The surface that this nanobody covered was a mostly helical patch near the N-terminus of protein HGH1 homolog from Rhagoletis pomonella, where hydrophobic side chains lay among charged and polar ones. All structures and outcomes described here were computed, and none was confirmed by experiment.

Target sequence: MANAETSEDAHTATIKELITFMHPTQRLDLKAVALTHVLSLTGSEEGKKAILTLDDVLVALFNLTNDDNHTVAKDAILSLINLSAEGEGAIRVYETAKSLIPVRRYFYIFA

Starting nanobody, numbered sequentially rather than by an antibody scheme: QVQLVESGGGLVQPGRSLRLSCAASGYTISSGFTAWYRQAPGKQRELVASIFRGGFIHYADSVKGRFTISRDNGKNTVYLQMNSLKPEDTAVYYCNVKGSDYWGQGTQVTVSS

Computed backbone of the complex, before any changes:
């Protein structure tokens, strides 16, 4: 049986490649390419679904919201806004944000 | 060592077409990301078109519908077909790949009456 070569599989492969562009110390032109593409994908339900299948993209977006380059940071923020607009995206973005809070500070608050 | 050679530029009248080529050595075009950029005098280099390993393609809004990126894996070459050229497309055009800090000389495209 041949492996499924669906449009979702093609999106997943591309998004995994984009994640490698999204490291904070990456070349600016590659970060810009990645954010342009990710933001474009958040403009459709199919694109949002593809992004939300991969936790690493959300973490990468959060890390880039404080990027030194204003356009990269803005596009990361806009992408997260689009992804969190409703439904599972809102839950996933919230849970990713919560997981980035240091565990030591979290336990102190509830101790 | 990765080497990228751009060619196919020239002086053309508005509305005409050009086809740019990016020939690669030391890098397999089908194995990763390739993109075309352009830089006009006094402006920052900007992304024009990109093609990802899986074949997904993205275009800048300013060229969408007029430019087409493609690749020939047998020739290890990426192309940019530029139709309906406008004076604002005047720039030096470069290709680049992920994993290379090398930028070639580029190829000059001039669109003028």
């Amino acid at each position: 049986m041949a492996n499924a070569e669906t449009s979702e599989d093609a999106h997943t492969a591309t998004i995994k490649e984009l994640i490698t562009f999204m490291h904070p110390t990456q070349r600016l032109d590659l970060k810009a390419v990645a954010l342009t593409h990710v933001l474009s994908l958040t403009g459709s339900e199919e694109g949002k679904k593809a992004i939300l299948t991969l936790d690493d993209v959300l973490v990468a977006l959060f890390n880039l919201t404080n990027d030194d380059n204003h356009t990269v940071a803005k596009d990361a923020i806009l992408s997260l806004i689009n992804l969190s607009a409703e439904g599972e995206g809102a839950i996933r973005v919230y849970e990713t944000a919560k997981s980035l809070i240091p565990v030591r500070r979290y336990f102190y608050i509830f101790a | 060592q990765v080497q990228l050679v751009e060619s196919g530029g020239g002086l053309v009248q508005p509305g005409r077409s050009l086809r740019l080529s990016c020939a690669a050595s030391g890098y397999t075009i089908s194995s990763g990301f390739t993109a075309w950029y352009r830089q006009a005098p006094g402006k920052q280099r900007e992304l024009v078109a990109s093609i990802f390993r899986g074949g997904f393609i993205h275009y800048a809004d300013s060229v969408k519908g007029r430019f087409t990126i493609s690749r020939d894996n047998g020739k290890n070459t990426v192309y940019l077909q530029m139709n309906s050229l406008k004076p604002e497309d005047t720039a030096v055009y470069y290709c680049n790949v992920k994993g290379s800090d090398y930028w070639g000389q580029g190829t000059q495209v001039t669109v003028s009456s």

At the outset, the binder's Phe33, in CDR1, rested against target Phe21, Leu30 and Val33, and its backbone hydrogen-bonded to target Glu17. From CDR2, Phe52 met target Thr14, Glu17, Leu18 and His37. Framework Tyr37 hydrogen-bonded to target Asp29, and CDR3 reached the target's loop residue Arg27. Each trial made mutations in the best binder so far, the incumbent.

The first trial put alanine in place of Val97 and asparagine in place of Asp101, both in CDR3. Versus the incumbent, this variant was predicted to bind worse. Both original residues only grazed target Arg27, and the variant could not be placed reliably. Losing a negative charge near that arginine may have mattered, as may shrinking the valine.

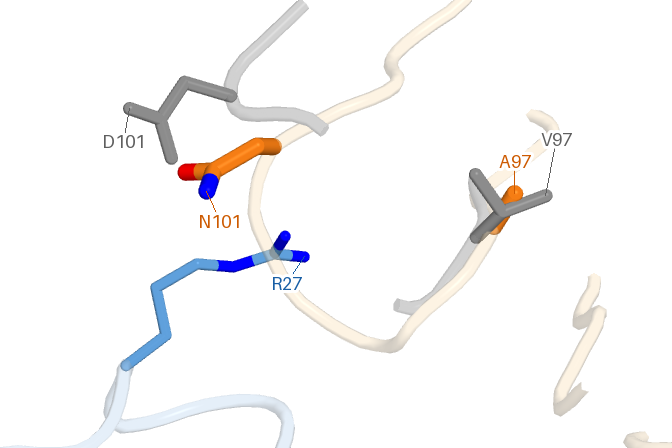
Alanine in place of Val97 and asparagine in place of Asp101 near target Arg27, with old side chains gray, new ones orange and target residues blue. Only one of the repeated predictions is pictured each time, with dashes for its possible hydrogen bonds; the text counts only contacts that most of the models share.

With aspartate in place of Phe33 and glutamate in place of Asp101, the prediction left the incumbent by far the better binder. No dependable complex emerged. The glutamate preserved the charge near target Arg27, so the likelier culprit was the aspartate, a carboxylate where a ring had covered target Phe21, Leu30 and Val33.

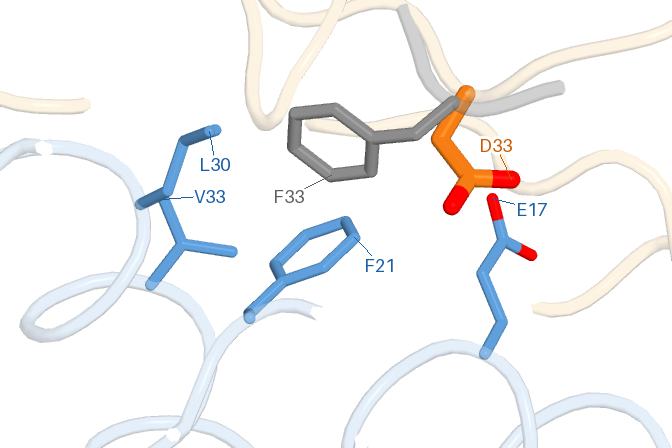
Aspartate in place of Phe33, with target Glu17, Phe21, Leu30 and Val33.

Leucine in place of Phe33, with aspartate in place of Asn96 in CDR3, looked like a large step backward in predicted binding. Asn96 had hydrogen-bonded to target Arg27, which aspartate could in principle also do, while leucine offered less hydrophobic surface than the ring. The binding mode became uncertain, leaving either mutation open to blame.

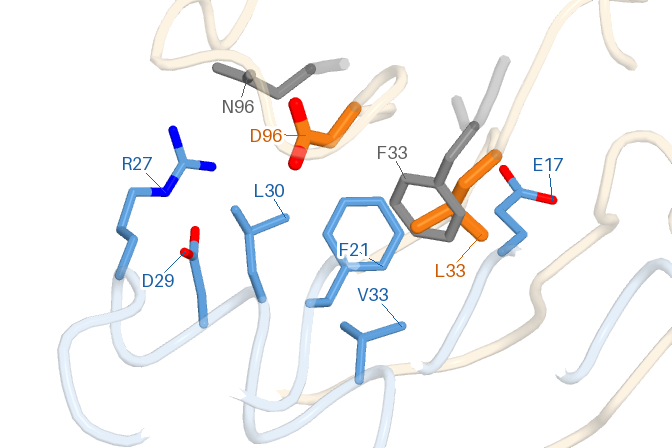
Leucine in place of Phe33 and aspartate in place of Asn96, with target residues including Phe21, Arg27, Leu30 and Val33.

For leucine in place of Phe33 combined with glutamine in place of Phe52, computed binding was sharply down. The variant found no convincing position on the target. Removing both rings probably stripped away much of the cover over target Leu18, Phe21, Leu30 and Val33.

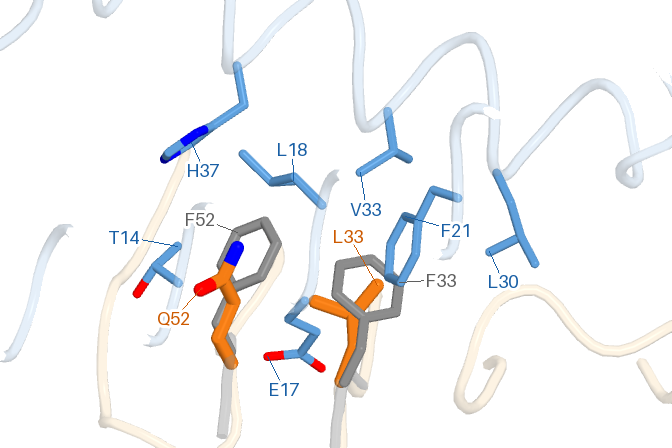
Leucine in place of Phe33 and glutamine in place of Phe52, with target residues including Leu18, Phe21, Val33 and His37.

Next came threonine in place of His58, in CDR2, and aspartate in place of Lys98, in CDR3. The variant's modelled affinity was higher than the incumbent's. His58 had leaned on target His37, whereas the small, branched threonine met target Val33, a reasonable partner for its methyl group. Framework Leu47 also gained contact with target Asp29. Lys98 had touched target Phe21, but the aspartate sat near the like charge of target Glu17, which did not explain a gain. Both mutations were carried forward, their separate effects unknown.

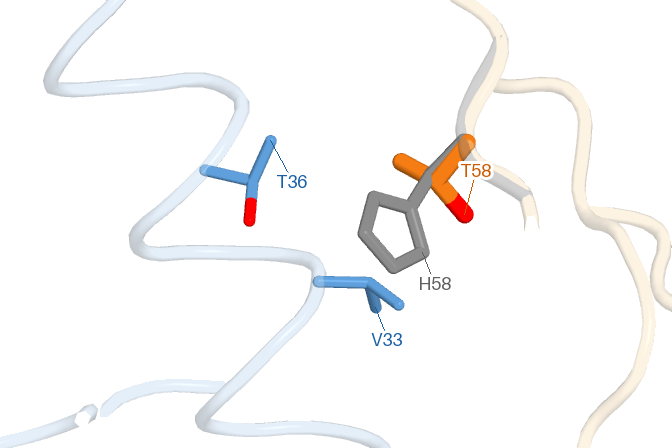
Threonine in place of His58, with target Val33 and Thr36.

With lysine in place of Ser50, in CDR2, and phenylalanine in place of Asp98, the binder was predicted to bind far worse than the new incumbent. Removing the like charge near target Glu17 might have seemed helpful, but no trustworthy complex formed. Ser50 had only brushed target Val33, and a long, charged lysine may have fitted poorly there.

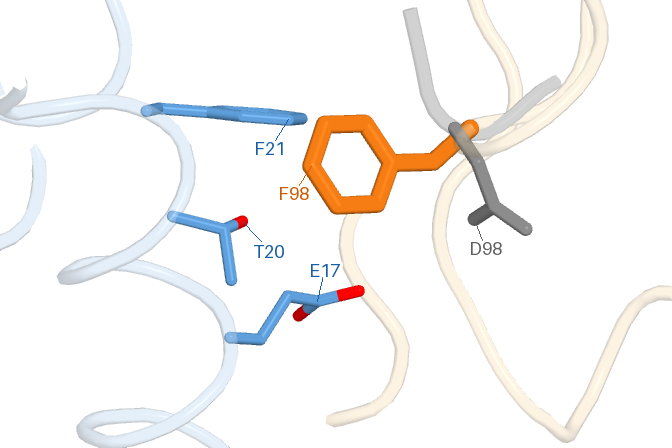
Phenylalanine in place of Asp98, with target Glu17, Thr20 and Phe21.

Given arginine in place of Gly32, in CDR1, and glutamate in place of Ser50, the incumbent was expected to remain much the stronger binder. The small original residues had made only glancing contact, with target Glu17 and Val33 respectively, and the variant's placement was unresolved. Bulky, charged replacements may have crowded the interface, despite arginine's potential attraction to Glu17.

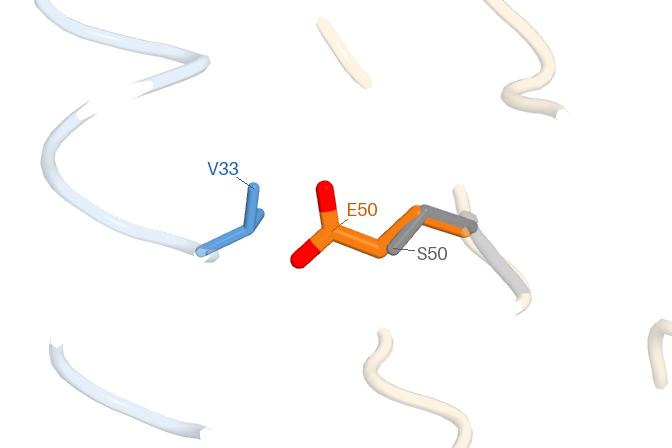
Glutamate in place of Ser50, with target Val33.

Tyrosine in place of Phe52 and serine in place of Gly54, both in CDR2, amounted to a major predicted setback. In the incumbent, Phe52 nestled among target Leu18, Phe21, Val33 and His37, while Gly54 skimmed target Thr14. The variant had no well-defined binding mode. A hydroxyl may have been unwelcome in that largely hydrophobic site, or the serine may have altered the loop.

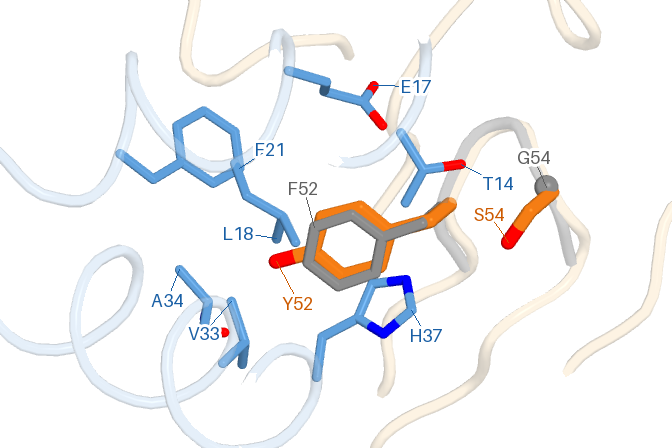
Tyrosine in place of Phe52 and serine in place of Gly54, with target residues including Thr14, Leu18, Phe21 and His37.

For aspartate in place of Gly54 and proline in place of Ile57, also in CDR2, predicted binding was up by a wide margin. Where glycine had hardly reached the target, aspartate lay against its Thr14 and hydrogen-bonded to its His37, whose imidazole is a good partner for a carboxylate. Position 57 made no lasting target contact before or after, though proline may have stiffened the loop. Neither mutation was tested alone, and both joined the incumbent.

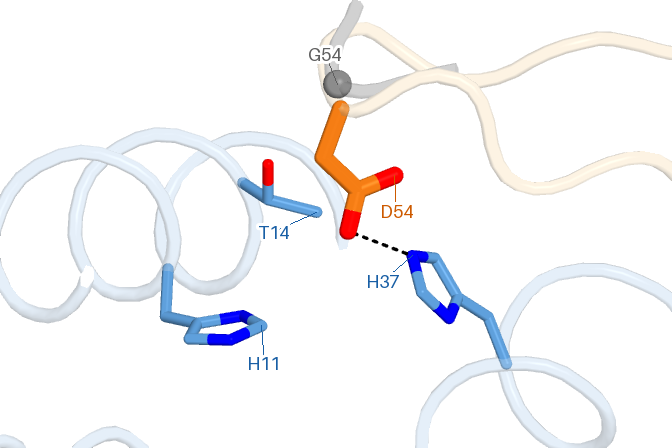
Aspartate in place of Gly54, with target His11, Thr14 and His37.

With leucine in place of Phe52 and asparagine in place of Arg53, affinity was computed to be much lower than that of the updated incumbent. Arg53, in CDR2, had rested on target Ala13, and Phe52 had occupied the site beside target Leu18 and Phe21. The variant could not be docked with confidence, perhaps because the shorter side chains left gaps.

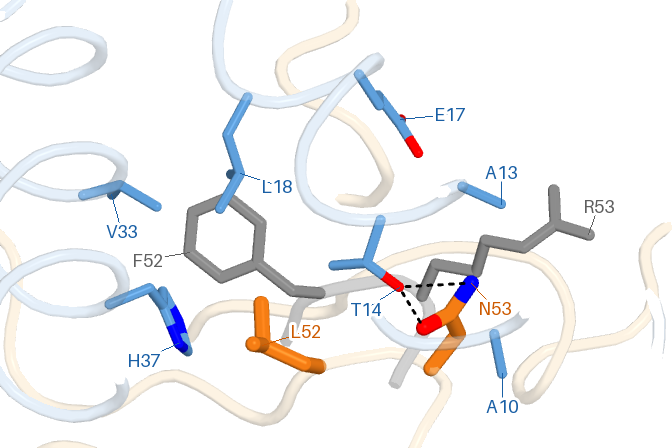
Leucine in place of Phe52 and asparagine in place of Arg53, with target residues including Ala13, Leu18, Val33 and His37.

Another trial put alanine in place of Ser50 and tyrosine in place of Ser100, in CDR3. It was predicted to bind worse than the incumbent. The serines had lightly touched target Val33 and Arg27 respectively, and neither replacement held a consistent contact. Hydrogen bonds also vanished between binder Tyr37 and target Asp29, and between the binder's Gly99 backbone and target Arg27. The cost seemed to come from disturbing this polar edge.

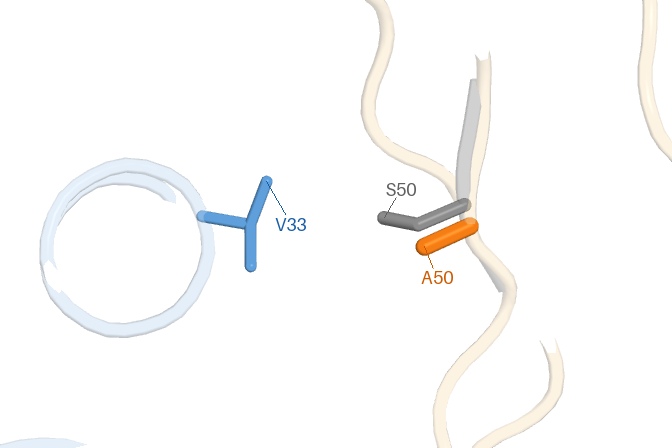
Alanine in place of Ser50, with target Val33.

With leucine in place of Arg53 and histidine in place of Asp54, the incumbent kept a large predicted lead. The variant's position on the target was doubtful. It gave up the arginine beside target Ala13 and the carboxylate that had bonded to target His37, and either loss could have contributed.

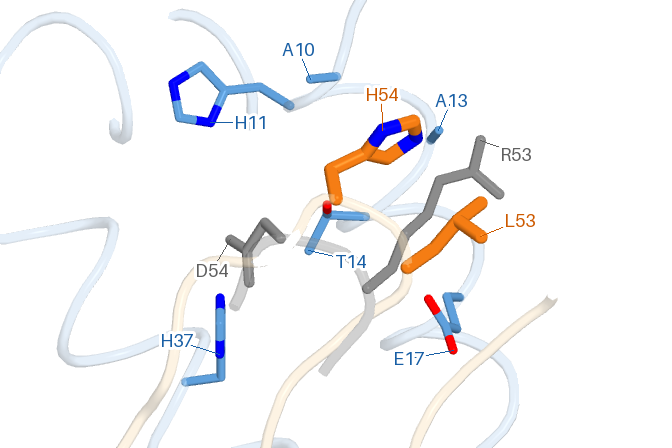
Leucine in place of Arg53 and histidine in place of Asp54, with target residues including Ala13, Thr14 and His37.

Methionine in place of Phe33, with phenylalanine in place of Arg53, looked like a steep decline in modelled binding. The new ring at 53 touched target Thr14 as well as Ala13. Methionine, however, retained only target Phe21, losing Leu30, Val33 and the backbone hydrogen bond to Glu17. Extra contact at the rim apparently could not offset losses at the center.

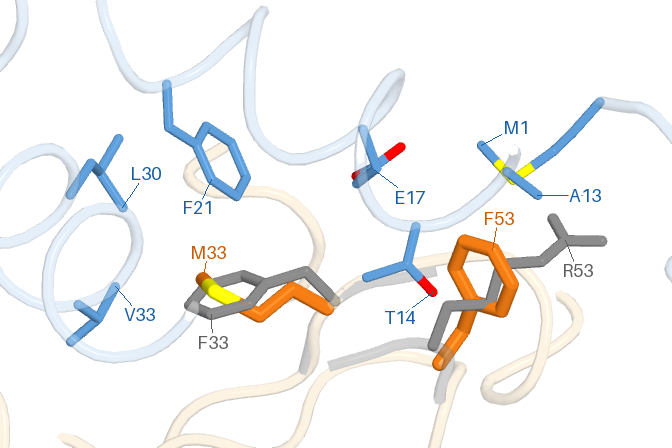
Methionine in place of Phe33 and phenylalanine in place of Arg53, with target residues including Ala13, Thr14, Phe21 and Val33.

For leucine in place of Phe52 and threonine in place of Ser100, expected binding fell a long way. Again no reliable complex was obtained. Ser100 had been marginal to target Arg27, and leucine at 52 had now fared badly with different partners, suggesting that hydrophobicity alone could not replace the flat ring.

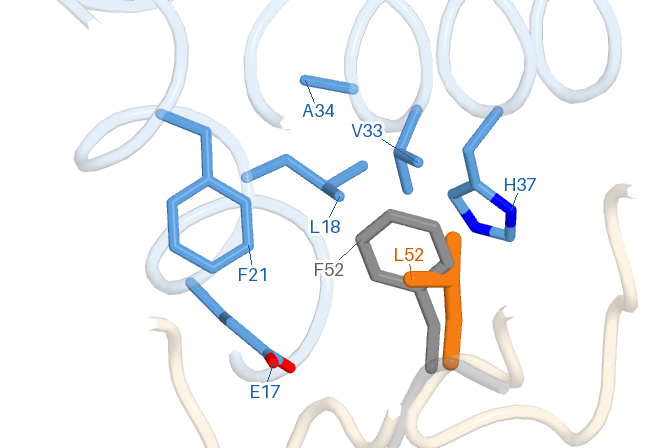
Leucine in place of Phe52, with target Glu17, Leu18, Phe21, Val33, Ala34 and His37.

With isoleucine in place of Phe33 and histidine in place of Phe52, predicted affinity was far below the incumbent's. The binding mode was left undetermined. A branched chain and a smaller, more polar ring were probably poor substitutes for phenylalanines sharing target Phe21 and Val33.

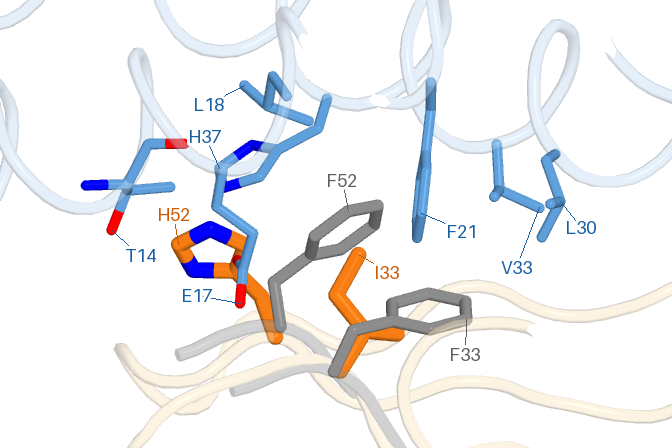
Isoleucine in place of Phe33 and histidine in place of Phe52, with target residues including Leu18, Phe21, Leu30 and Val33.

A variant with aspartate in place of Phe52 and glutamate in place of Asp98 was modelled to bind much more weakly than the incumbent. It yielded no credible arrangement. Glutamate kept the like charge that had sat near target Glu17, while aspartate brought a charge to the site lined by target Leu18 and Phe21, plausibly the greater cost.

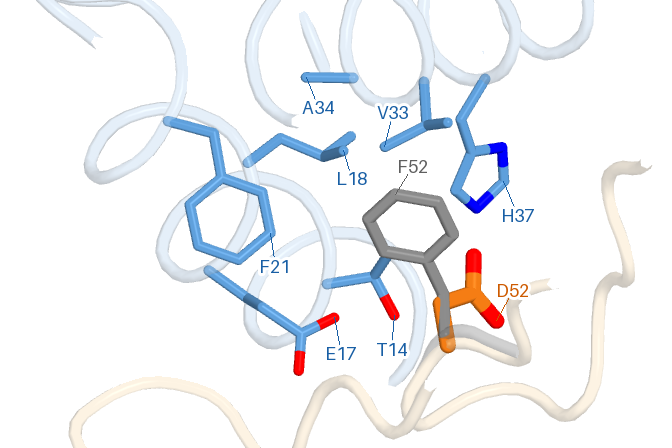
Aspartate in place of Phe52, with target residues including Glu17, Leu18, Phe21 and His37.

With tyrosine in place of Phe33 and tyrosine in place of Ser50, the incumbent was predicted to stay well ahead. Tyr33 kept the phenylalanine's contacts, and Tyr50 pressed against target Val33. Binder Phe52 gained target Glu17, while target Arg27 gained a salt bridge with binder Asp101 and a hydrogen bond to the Ser100 backbone. But binder Tyr37 lost its hydrogen bond to target Arg27, Leu47 left target Asp29, and Phe56 left target Thr36. This exchange did not readily explain so large a drop.

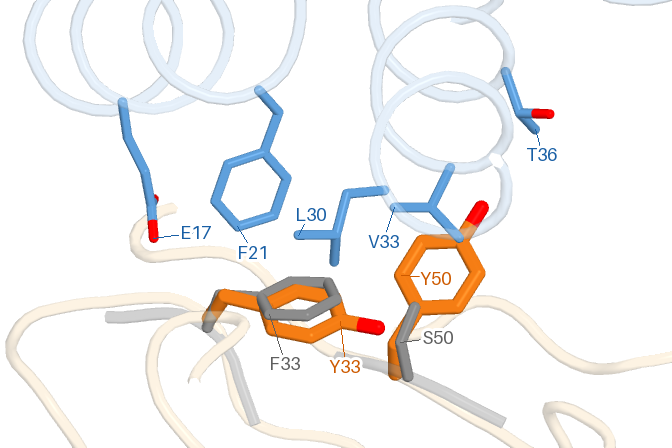
Tyrosine in place of both Phe33 and Ser50, with target Glu17, Phe21, Leu30, Val33 and Thr36.

The overall best design carried aspartate in place of Gly54, proline in place of Ile57, threonine in place of His58 and aspartate in place of Lys98. Its interface was confidently modelled, and it was predicted to bind far better than the starting nanobody.

Final sequence: QVQLVESGGGLVQPGRSLRLSCAASGYTISSGFTAWYRQAPGKQRELVASIFRDGFPTYADSVKGRFTISRDNGKNTVYLQMNSLKPEDTAVYYCNVDGSDYWGQGTQVTVSS

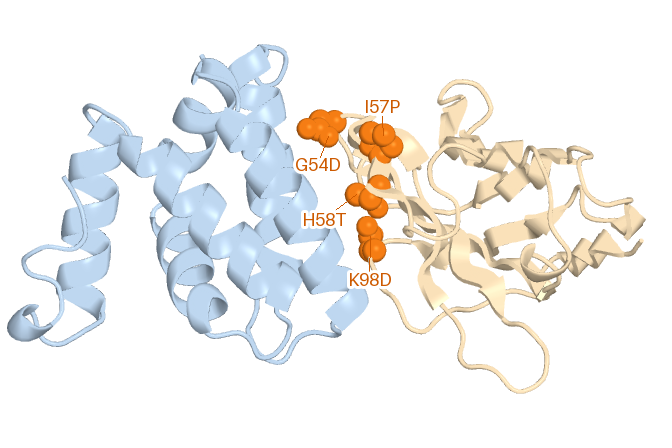
The final complex, with the target pale blue, the binder pale orange and side chains that differ from the start as orange spheres.

Against this target, the predictions favored phenylalanine at binder positions 33 and 52, covering target Leu18, Phe21, Leu30, Val33 and His37. Every variant that replaced either ring, even with tyrosine, was predicted to be far worse, although each carried a second mutation. Around that core they favored aspartate at 54 for target His37, paired with proline at 57, and threonine at 58 for target Val33, paired with aspartate at 98 despite its unfavorable charge. Supporting contacts came from binder Arg53 on target Ala13, Leu47 on target Asp29 and Val33, and Phe56 on target Thr36, His37 and Ser40. The predictions argued against bulky or charged residues at position 50, and against disturbing the hydrogen bonds from binder Tyr37 and the Gly99 backbone to the target's Arg27 and Asp29 edge.